# Minibinder replacements against the Neisseria tail terminator

The target is the tail terminator from Neisseria.

Target sequence: MIDREAIYTALFAKLQTAGGFKTYSRHLRHWDDVAPHEQPALFLSPVEETVQPHTATGSRYLMRANVYVYVHSDNTPSVELNRRLDALTQTMNTPHPITGQTTLPVPGVERCRIEGQIEMDEGLFGEQAFAVVPIVMLVTDAA

Starting binder sequence: RRRFLDRYLRRLRRRYRRRGPSNSRRFARRFDRYDRKLREIADDSDDDEEFRRRFRLLRKIFLQAERDDR

Backbone model:
Amino acid sequence: MIDREAIYTALFAKLQTAGGFKTYSRHLRHWDDVAPHEQPALFLSPVEETVQPHTATGSRYLMRANVYVYVHSDNTPSVELNRRLDALTQTMNTPHPITGQTTLPVPGVERCRIEGQIEMDEGLFGEQAFAVVPIVMLVTDAA
Amino acid sequence: RRRFLDRYLRRLRRRYRRRGPSNSRRFARRFDRYDRKLREIADDSDDDEEFRRRFRLLRKIFLQAERDDR
Repeated sequence: MIDREAIYTALFAKLQTAGGFKTYSRHLRHWDDVAPHEQPALFLSPVEETVQPHTATGSRYLMRANVYVYVHSDNTPSVELNRRLDALTQTMNTPHPITGQTTLPVPGVERCRIEGQIEMDEGLFGEQAFAVVPIVMLVTDAA
Repeated sequence: RRRFLDRYLRRLRRRYRRRGPSNSRRFARRFDRYDRKLREIADDSDDDEEFRRRFRLLRKIFLQAERDDR
């Protein structure tokens, strides 16, 4: 059996090592409820899972989550957004120095990285820019 | 754009009321902000493709934030 809460706790901890964010939460807030002094802000929410049989008693999980990023700037919020996205990419795509893998320290997680379409916009929320960053995790329950 | 938003927002408000939001006054404030922003997008978008992109993105954020607020 996989431990979903352990996985999301570890993912959230890894995201926090990215640095440069004033707010980290697993509870997405509306754009108008996040003050400029709380930004750059990072939020993590689960999206979906696809479950496939892997062994007679175990399964393979493709788990998807989104990281939401708000950035406020009086001048060029898109520049700061790009910097935060680079930091996230560095964090998620930096291989473990011993194993060479981009994963989480949770049994069964074989891969955890940014994968898919990053959606971005500037000006939609006034002097804010934001992004939605897709995370894909491959998790195997080898029983 | 404007007619589409009128229909969408009317349907969304009705759906949400049926499902019994725990704090309808708080939702009403958030919904009014969402309504205003969607109408700004409709007025400000250069073409229908830009409007659809921003609409989908704003909807994704709004619905997820409402889900997380529960």

All structures here are computed, and every outcome reflects a prediction about the interface rather than a measured affinity.

## Contacts around target H30, E119 and L124

The starting binder serves as the initial reference. The first design changes R to E at position 30 (helix 2) and F to L at position 62 (helix 3), both of which lie against target H30. It ranks far lower. No reliable complex is modelled, so the loss cannot be traced to either replacement.

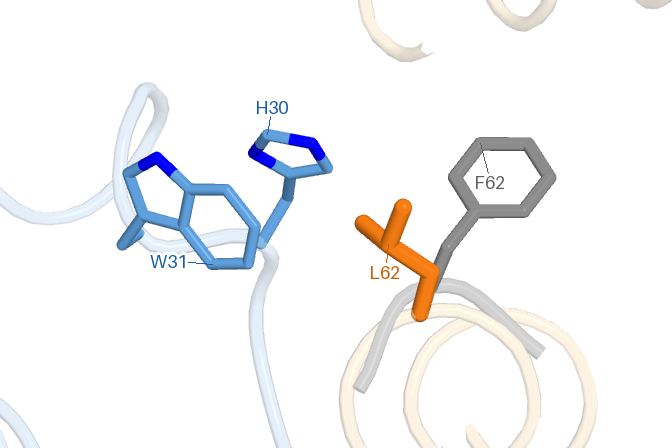
F to L at position 62 near target H30 and W31, with the old side chain gray, the new one orange and target residues blue. Dashes in these pictures mark polar contacts in a single prediction; a bond that most other predictions lack is treated as absent in the text.

In helix 3, R to K at position 53 accompanies K to I at position 60. R53 bonds to the target's M120 backbone and D121, while K60 pairs with target E119. The design is predicted to weaken binding. K53 only grazes the target, and I60 moves against target Y68. Binder R56 takes over the E119 salt bridge, apparently without making up for the lost polar contacts.

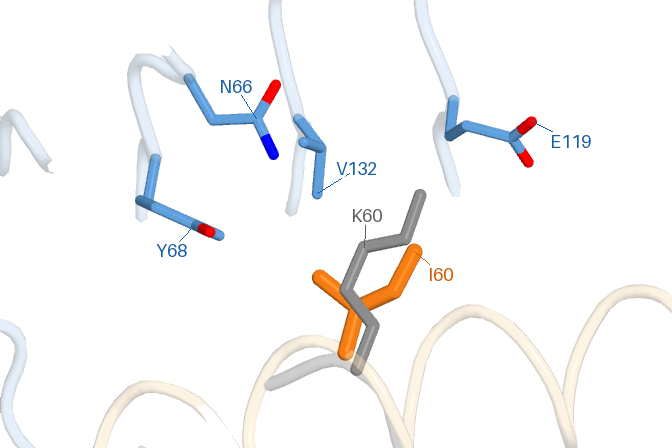
K to I at position 60, with target N66, Y68, E119 and V132.

Next come K to W at position 60, removing the partner of target E119, and A to V at position 65, which sits against target L28 and H30. Binding is predicted to be severely impaired. The placement is uncertain, though crowding by either bulkier side chain is plausible.

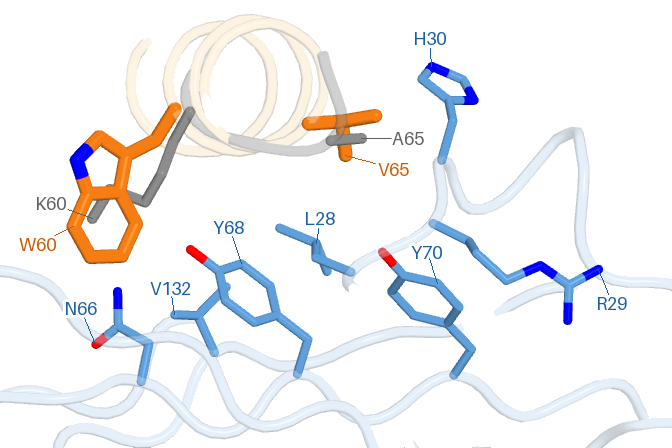
A to V at position 65 and K to W at position 60, with target residues including L28, H30 and Y68.

K to A at position 37 is combined with I to L at position 61. K37 touches target L124 and F125 and hydrogen-bonds to the L124 backbone; I61 contacts target W31, F125 and F130. This design ranks lower. A37 keeps the nonpolar contacts but cannot make the bond, and L61 trades F125 for Y68. Either change could loosen the fit.

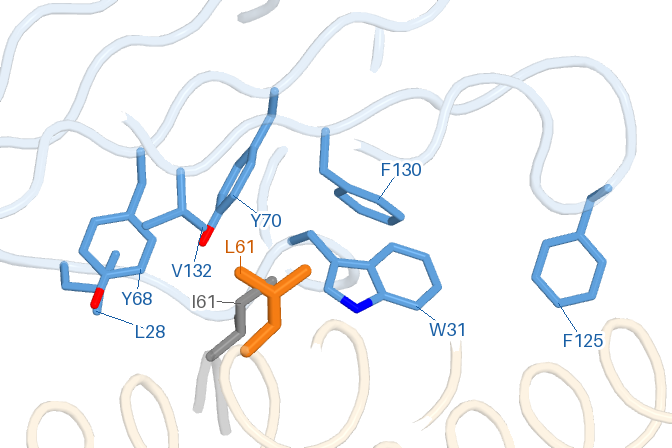
I to L at position 61, with target residues including W31, Y68, F125 and F130.

Another design has I to Y at position 61, among those same target aromatics, and F to Y at position 62, beside target H30. The pair is predicted to be deleterious. Y61 bonds to the backbone of target R29 and H30 but leaves F130, and Y62 has no lasting contact. The new hydrogen bonds may not repay the disturbed packing.

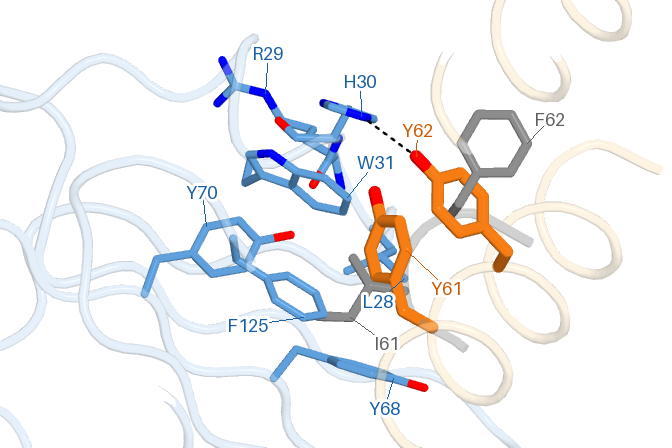
I to Y at position 61 and F to Y at position 62, with target residues including R29, H30 and W31.

In helix 2, R to N at position 30 and I to A at position 41 alter the residues touching target H30 and L124, respectively. Predicted binding weakens. N30 adds a hydrogen bond to target H30, but A41 no longer reaches L124, and binder K37 loses its bond there. Poorer coverage of that loop may be responsible.

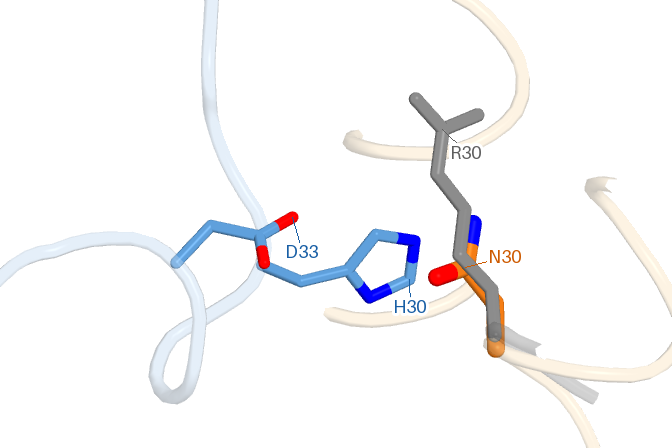
R to N at position 30, with target H30 and D33.

L to K at position 57 replaces a leucine resting on target E119 and F130, while D to M at position 69 replaces a residue that only brushes target H27. The design ranks much lower. No dependable pose emerges; burying a charge beside F130 is one possible cost.

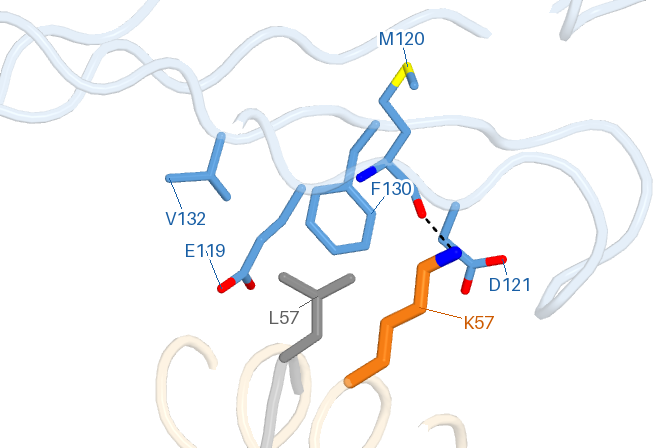
L to K at position 57, with target E119, M120, D121, F130 and V132.

## The target's H27 to D33 segment and nearby residues

F to M at position 62 and A to D at position 65 both affect contacts with target H30, and A65 also meets L28. The pair is predicted to be strongly deleterious. The model finds no convincing arrangement, but a carboxylate may be poorly tolerated against L28.

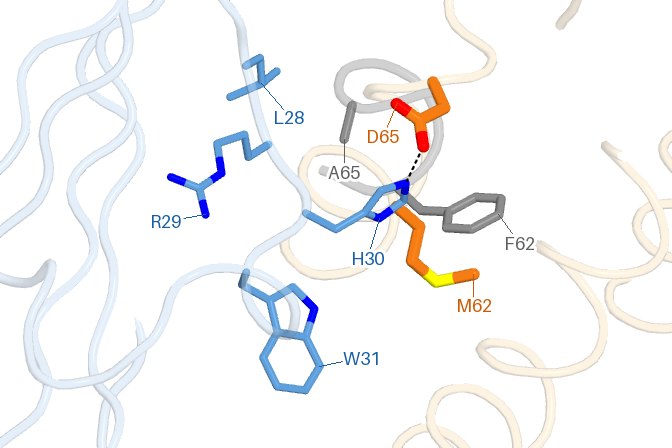
A to D at position 65 and F to M at position 62, with target L28, R29, H30 and W31.

R to H at position 30 is tested with D to E at position 68. R30 lies on target H30, and D68 hydrogen-bonds to target H27, L28 and S45. The design is predicted to strengthen binding and becomes the reference. Binder H30 keeps the old contact and bonds to target D32 and D33, which also form salt bridges with binder R29. The longer E68 retains its bonds and rests against L28. Either replacement could supply the gain.

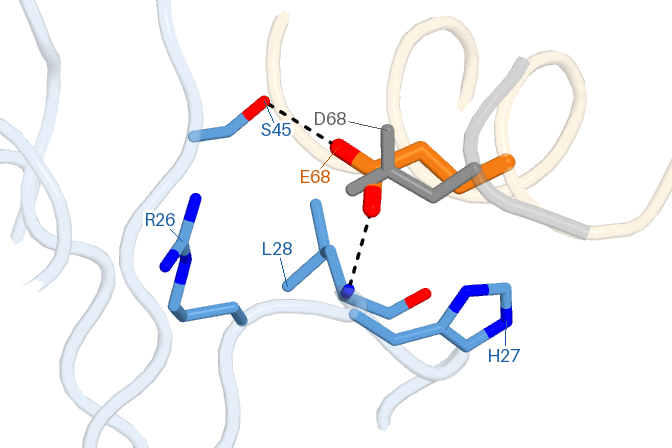
D to E at position 68, with target R26, H27, L28 and S45.

The next replacements are Y to R at position 34 and I to Y at position 41. In the new reference, Y34 sits on target W31 and I41 just grazes target D121. The ranking falls sharply. R34 leaves W31 for D32 and F125, Y41 meets L124, and binder R29 loses its salt bridges. Losing the aromatic contact may unsettle helix 2.

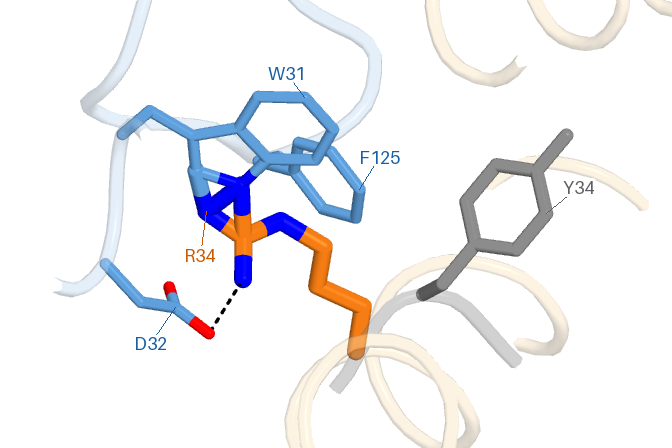
Y to R at position 34, with target W31, D32 and F125 and the old binder laid onto the new pose.

R to S at position 33, which touches target D32, is paired with E to F at position 40, which has no persistent contact. This design ranks higher, and both replacements pass into the reference. S33 stays against D32 and hydrogen-bonds to target W31, while F40 covers target L124 and F125. The added bond and the nonpolar burial are both plausible contributors.

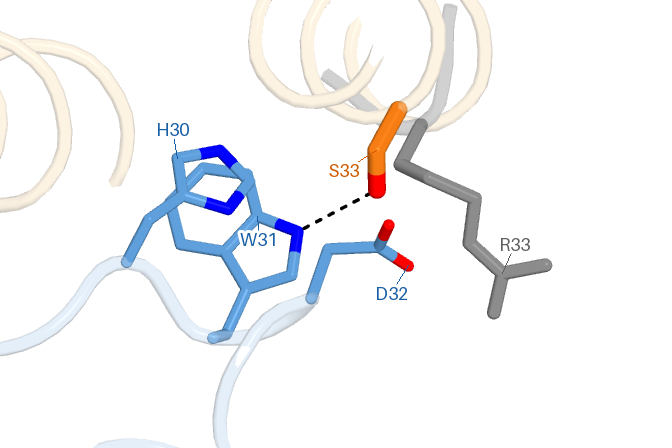
R to S at position 33, with target H30, W31 and D32.

## The target's M120 to F130 region and the rim

L to V at position 5 (helix 1) and R to E at position 36 (helix 2) involve residues without steady target contacts. The pair is predicted to be neutral, and the reference is kept. Neither new residue engages the target, which probably explains why even a charge reversal is tolerated.

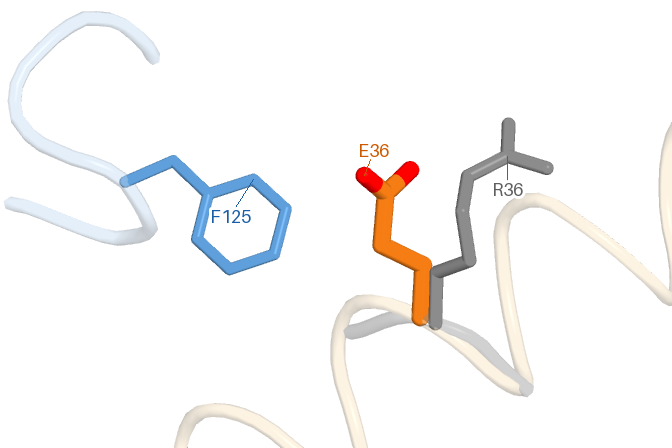
R to E at position 36, with target F125.

D to A at position 44 comes with R to L at position 54. D44 skims target L124, whereas R54 touches L124 and forms a salt bridge with target D121. The ranking is essentially unchanged, so neither is adopted. A44 makes no contact, but L54 lies against both residues, suggesting that packing can substitute for the charge pair.

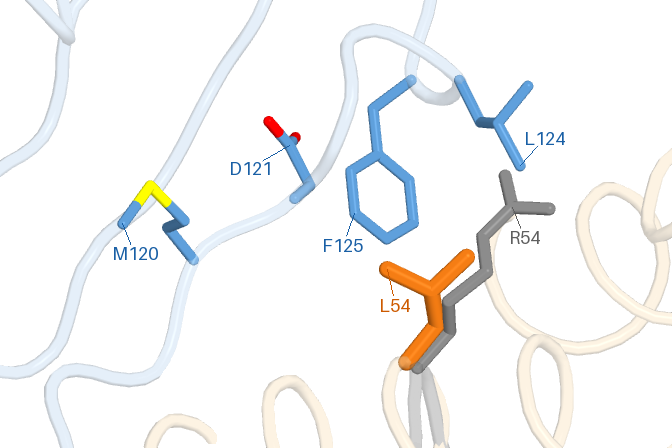
R to L at position 54, with target M120, D121, L124 and F125.

K to I at position 37, now against target W31 and F130, joins R to V at position 53, which bonds to the target's M120 backbone. Predicted binding stays about level, and the reference stands. I37 extends its contacts to target L124 and F125, while V53 disengages. A gain may offset a loss, or both may matter little.

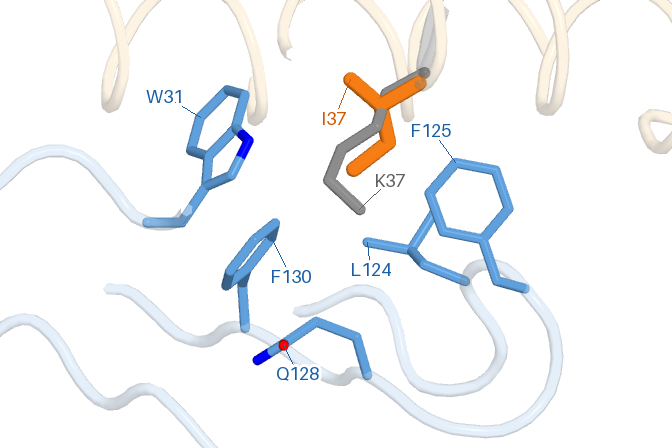
K to I at position 37, with target W31, L124, F125, Q128 and F130.

D to N at position 44, at the edge of target L124, is combined with F to I at position 62, against target H30 and W31. The design is predicted to impair binding greatly. N44 is out of contact, and I62 retains only W31. Since alanine is tolerated at position 44, the missing ring at 62 is the likelier cause.

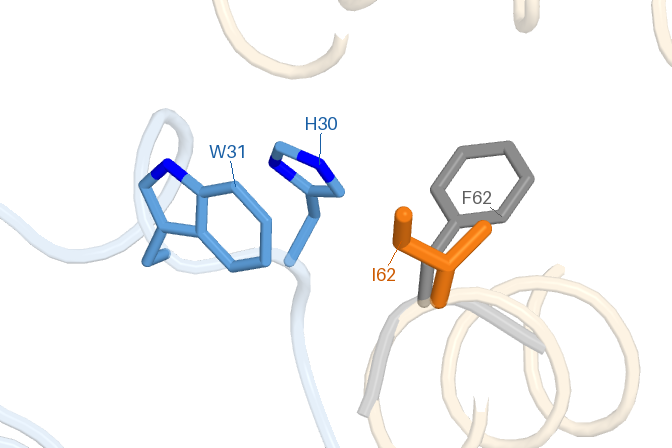
F to I at position 62, with target H30 and W31.

Y to F at position 34 and F to K at position 40 change the residues on target W31 and on L124 and F125, respectively. The design ranks about equally and is not carried forward. All these contacts persist, suggesting that the tyrosine hydroxyl is dispensable and that lysine's aliphatic stem can stand in for the ring.

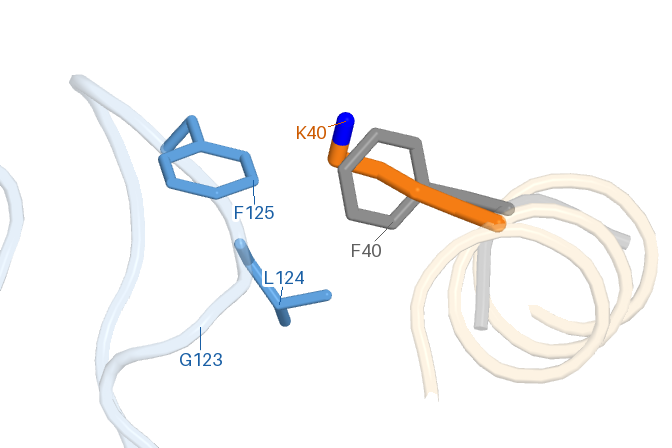
F to K at position 40, with target G123, L124 and F125.

## Contacts around target L28, W31 and Y68

K to R at position 37 is made alongside E to F at position 68. K37 contacts target W31 and F130; E68 bonds to target H27, L28 and S45. Together they are predicted to weaken binding. R37 gains contacts, including a hydrogen bond to target Q128, whereas F68 touches H27 and L28 without hydrogen bonds. The lost polar anchoring probably dominates.

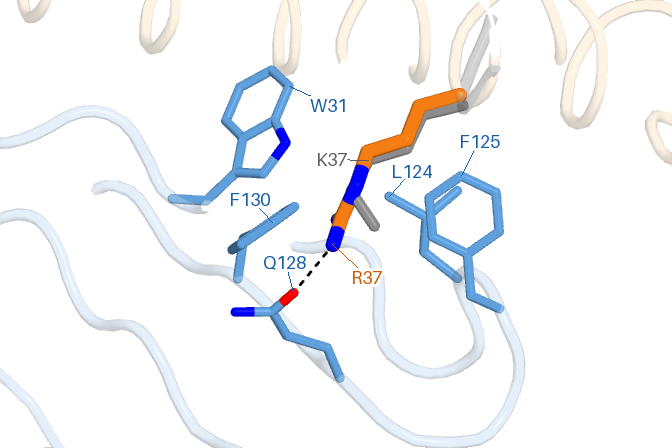
K to R at position 37, with target W31, L124, F125, Q128 and F130.

Y to V at position 34, on target W31, accompanies D to S at position 69, which lies near the like-charged target D33. This design ranks far below the reference. V34 still touches W31 and S69 grazes target H27, so the contacts alone do not explain the drop. Valine may cover less of the tryptophan or suit the helix poorly.

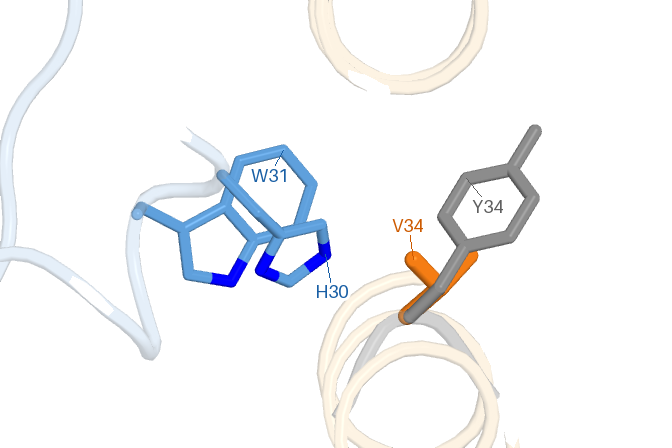
Y to V at position 34, with target H30 and W31.

I to M at position 61 is paired with Q to S at position 64. I61 nestles among target W31, Y68, Y70, F130 and V132, and Q64 touches target L28 and Y68 while bonding to S45. A large loss of binding is predicted. M61 gives up V132, S64 bonds to Y68 but abandons L28 and S45, and binder E68 loses its L28 backbone bond. Both replacements may loosen helix 3.

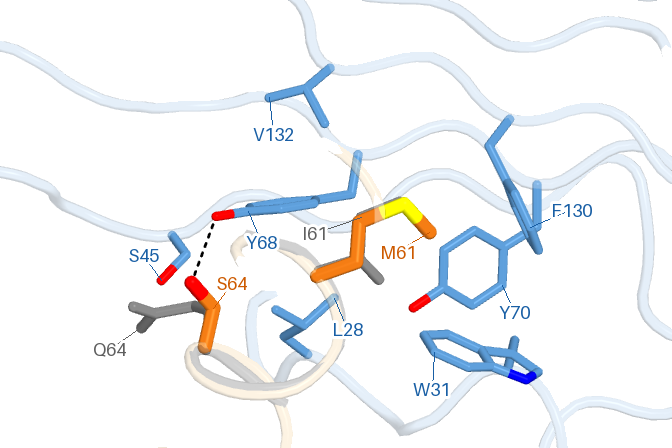
I to M at position 61 and Q to S at position 64, with target residues including L28, S45, Y68 and V132.

## What the predictions favor

The best design overall carries R to H at position 30, R to S at position 33, E to F at position 40 and D to E at position 68. It ranks far higher than the starting binder, and its interface is modelled with confidence.

Final binder sequence: RRRFLDRYLRRLRRRYRRRGPSNSRRFARHFDSYDRKLRFIADDSDDDEEFRRRFRLLRKIFLQAEREDR

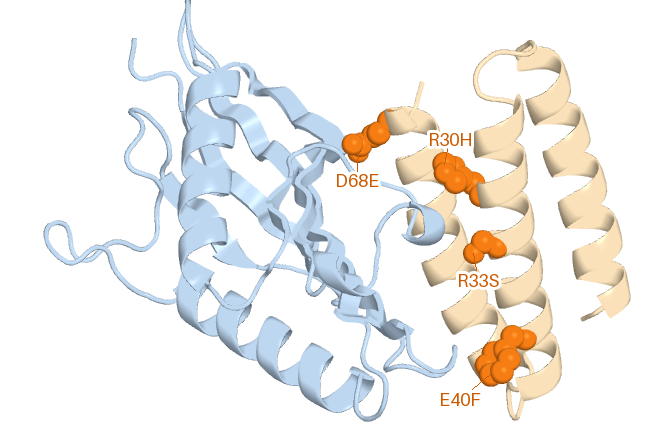
The final complex, with the target pale blue, the binder pale orange and side chains that differ from the start as orange spheres.

Because replacements come in pairs, preferences at single positions are inferences. In binder helix 3, the predictions favor a nonpolar core: L57 by target V132, L58 and I61 against W31 and F130, F62 on H30 and W31, and a small A65 against L28. Around it, they favor K60 paired with target E119, and Q64 and E68 hydrogen-bonding to target S45.

In helix 2, they favor an aromatic residue at position 34 on target W31, with R29, H30 and S33 providing polar partners for the target's W31 to D33 stretch. Side chains with substantial nonpolar surface suit positions 37 (K or I) and 40 (F or K). Positions 5, 36, 53 and 54 appear more tolerant.

The predictions disfavor charge at positions 57 and 65, added bulk at 65, loss of the ring at 34 or of the hydrogen bonds at 64 and 68, and every replacement tried at 60, 61 and 62.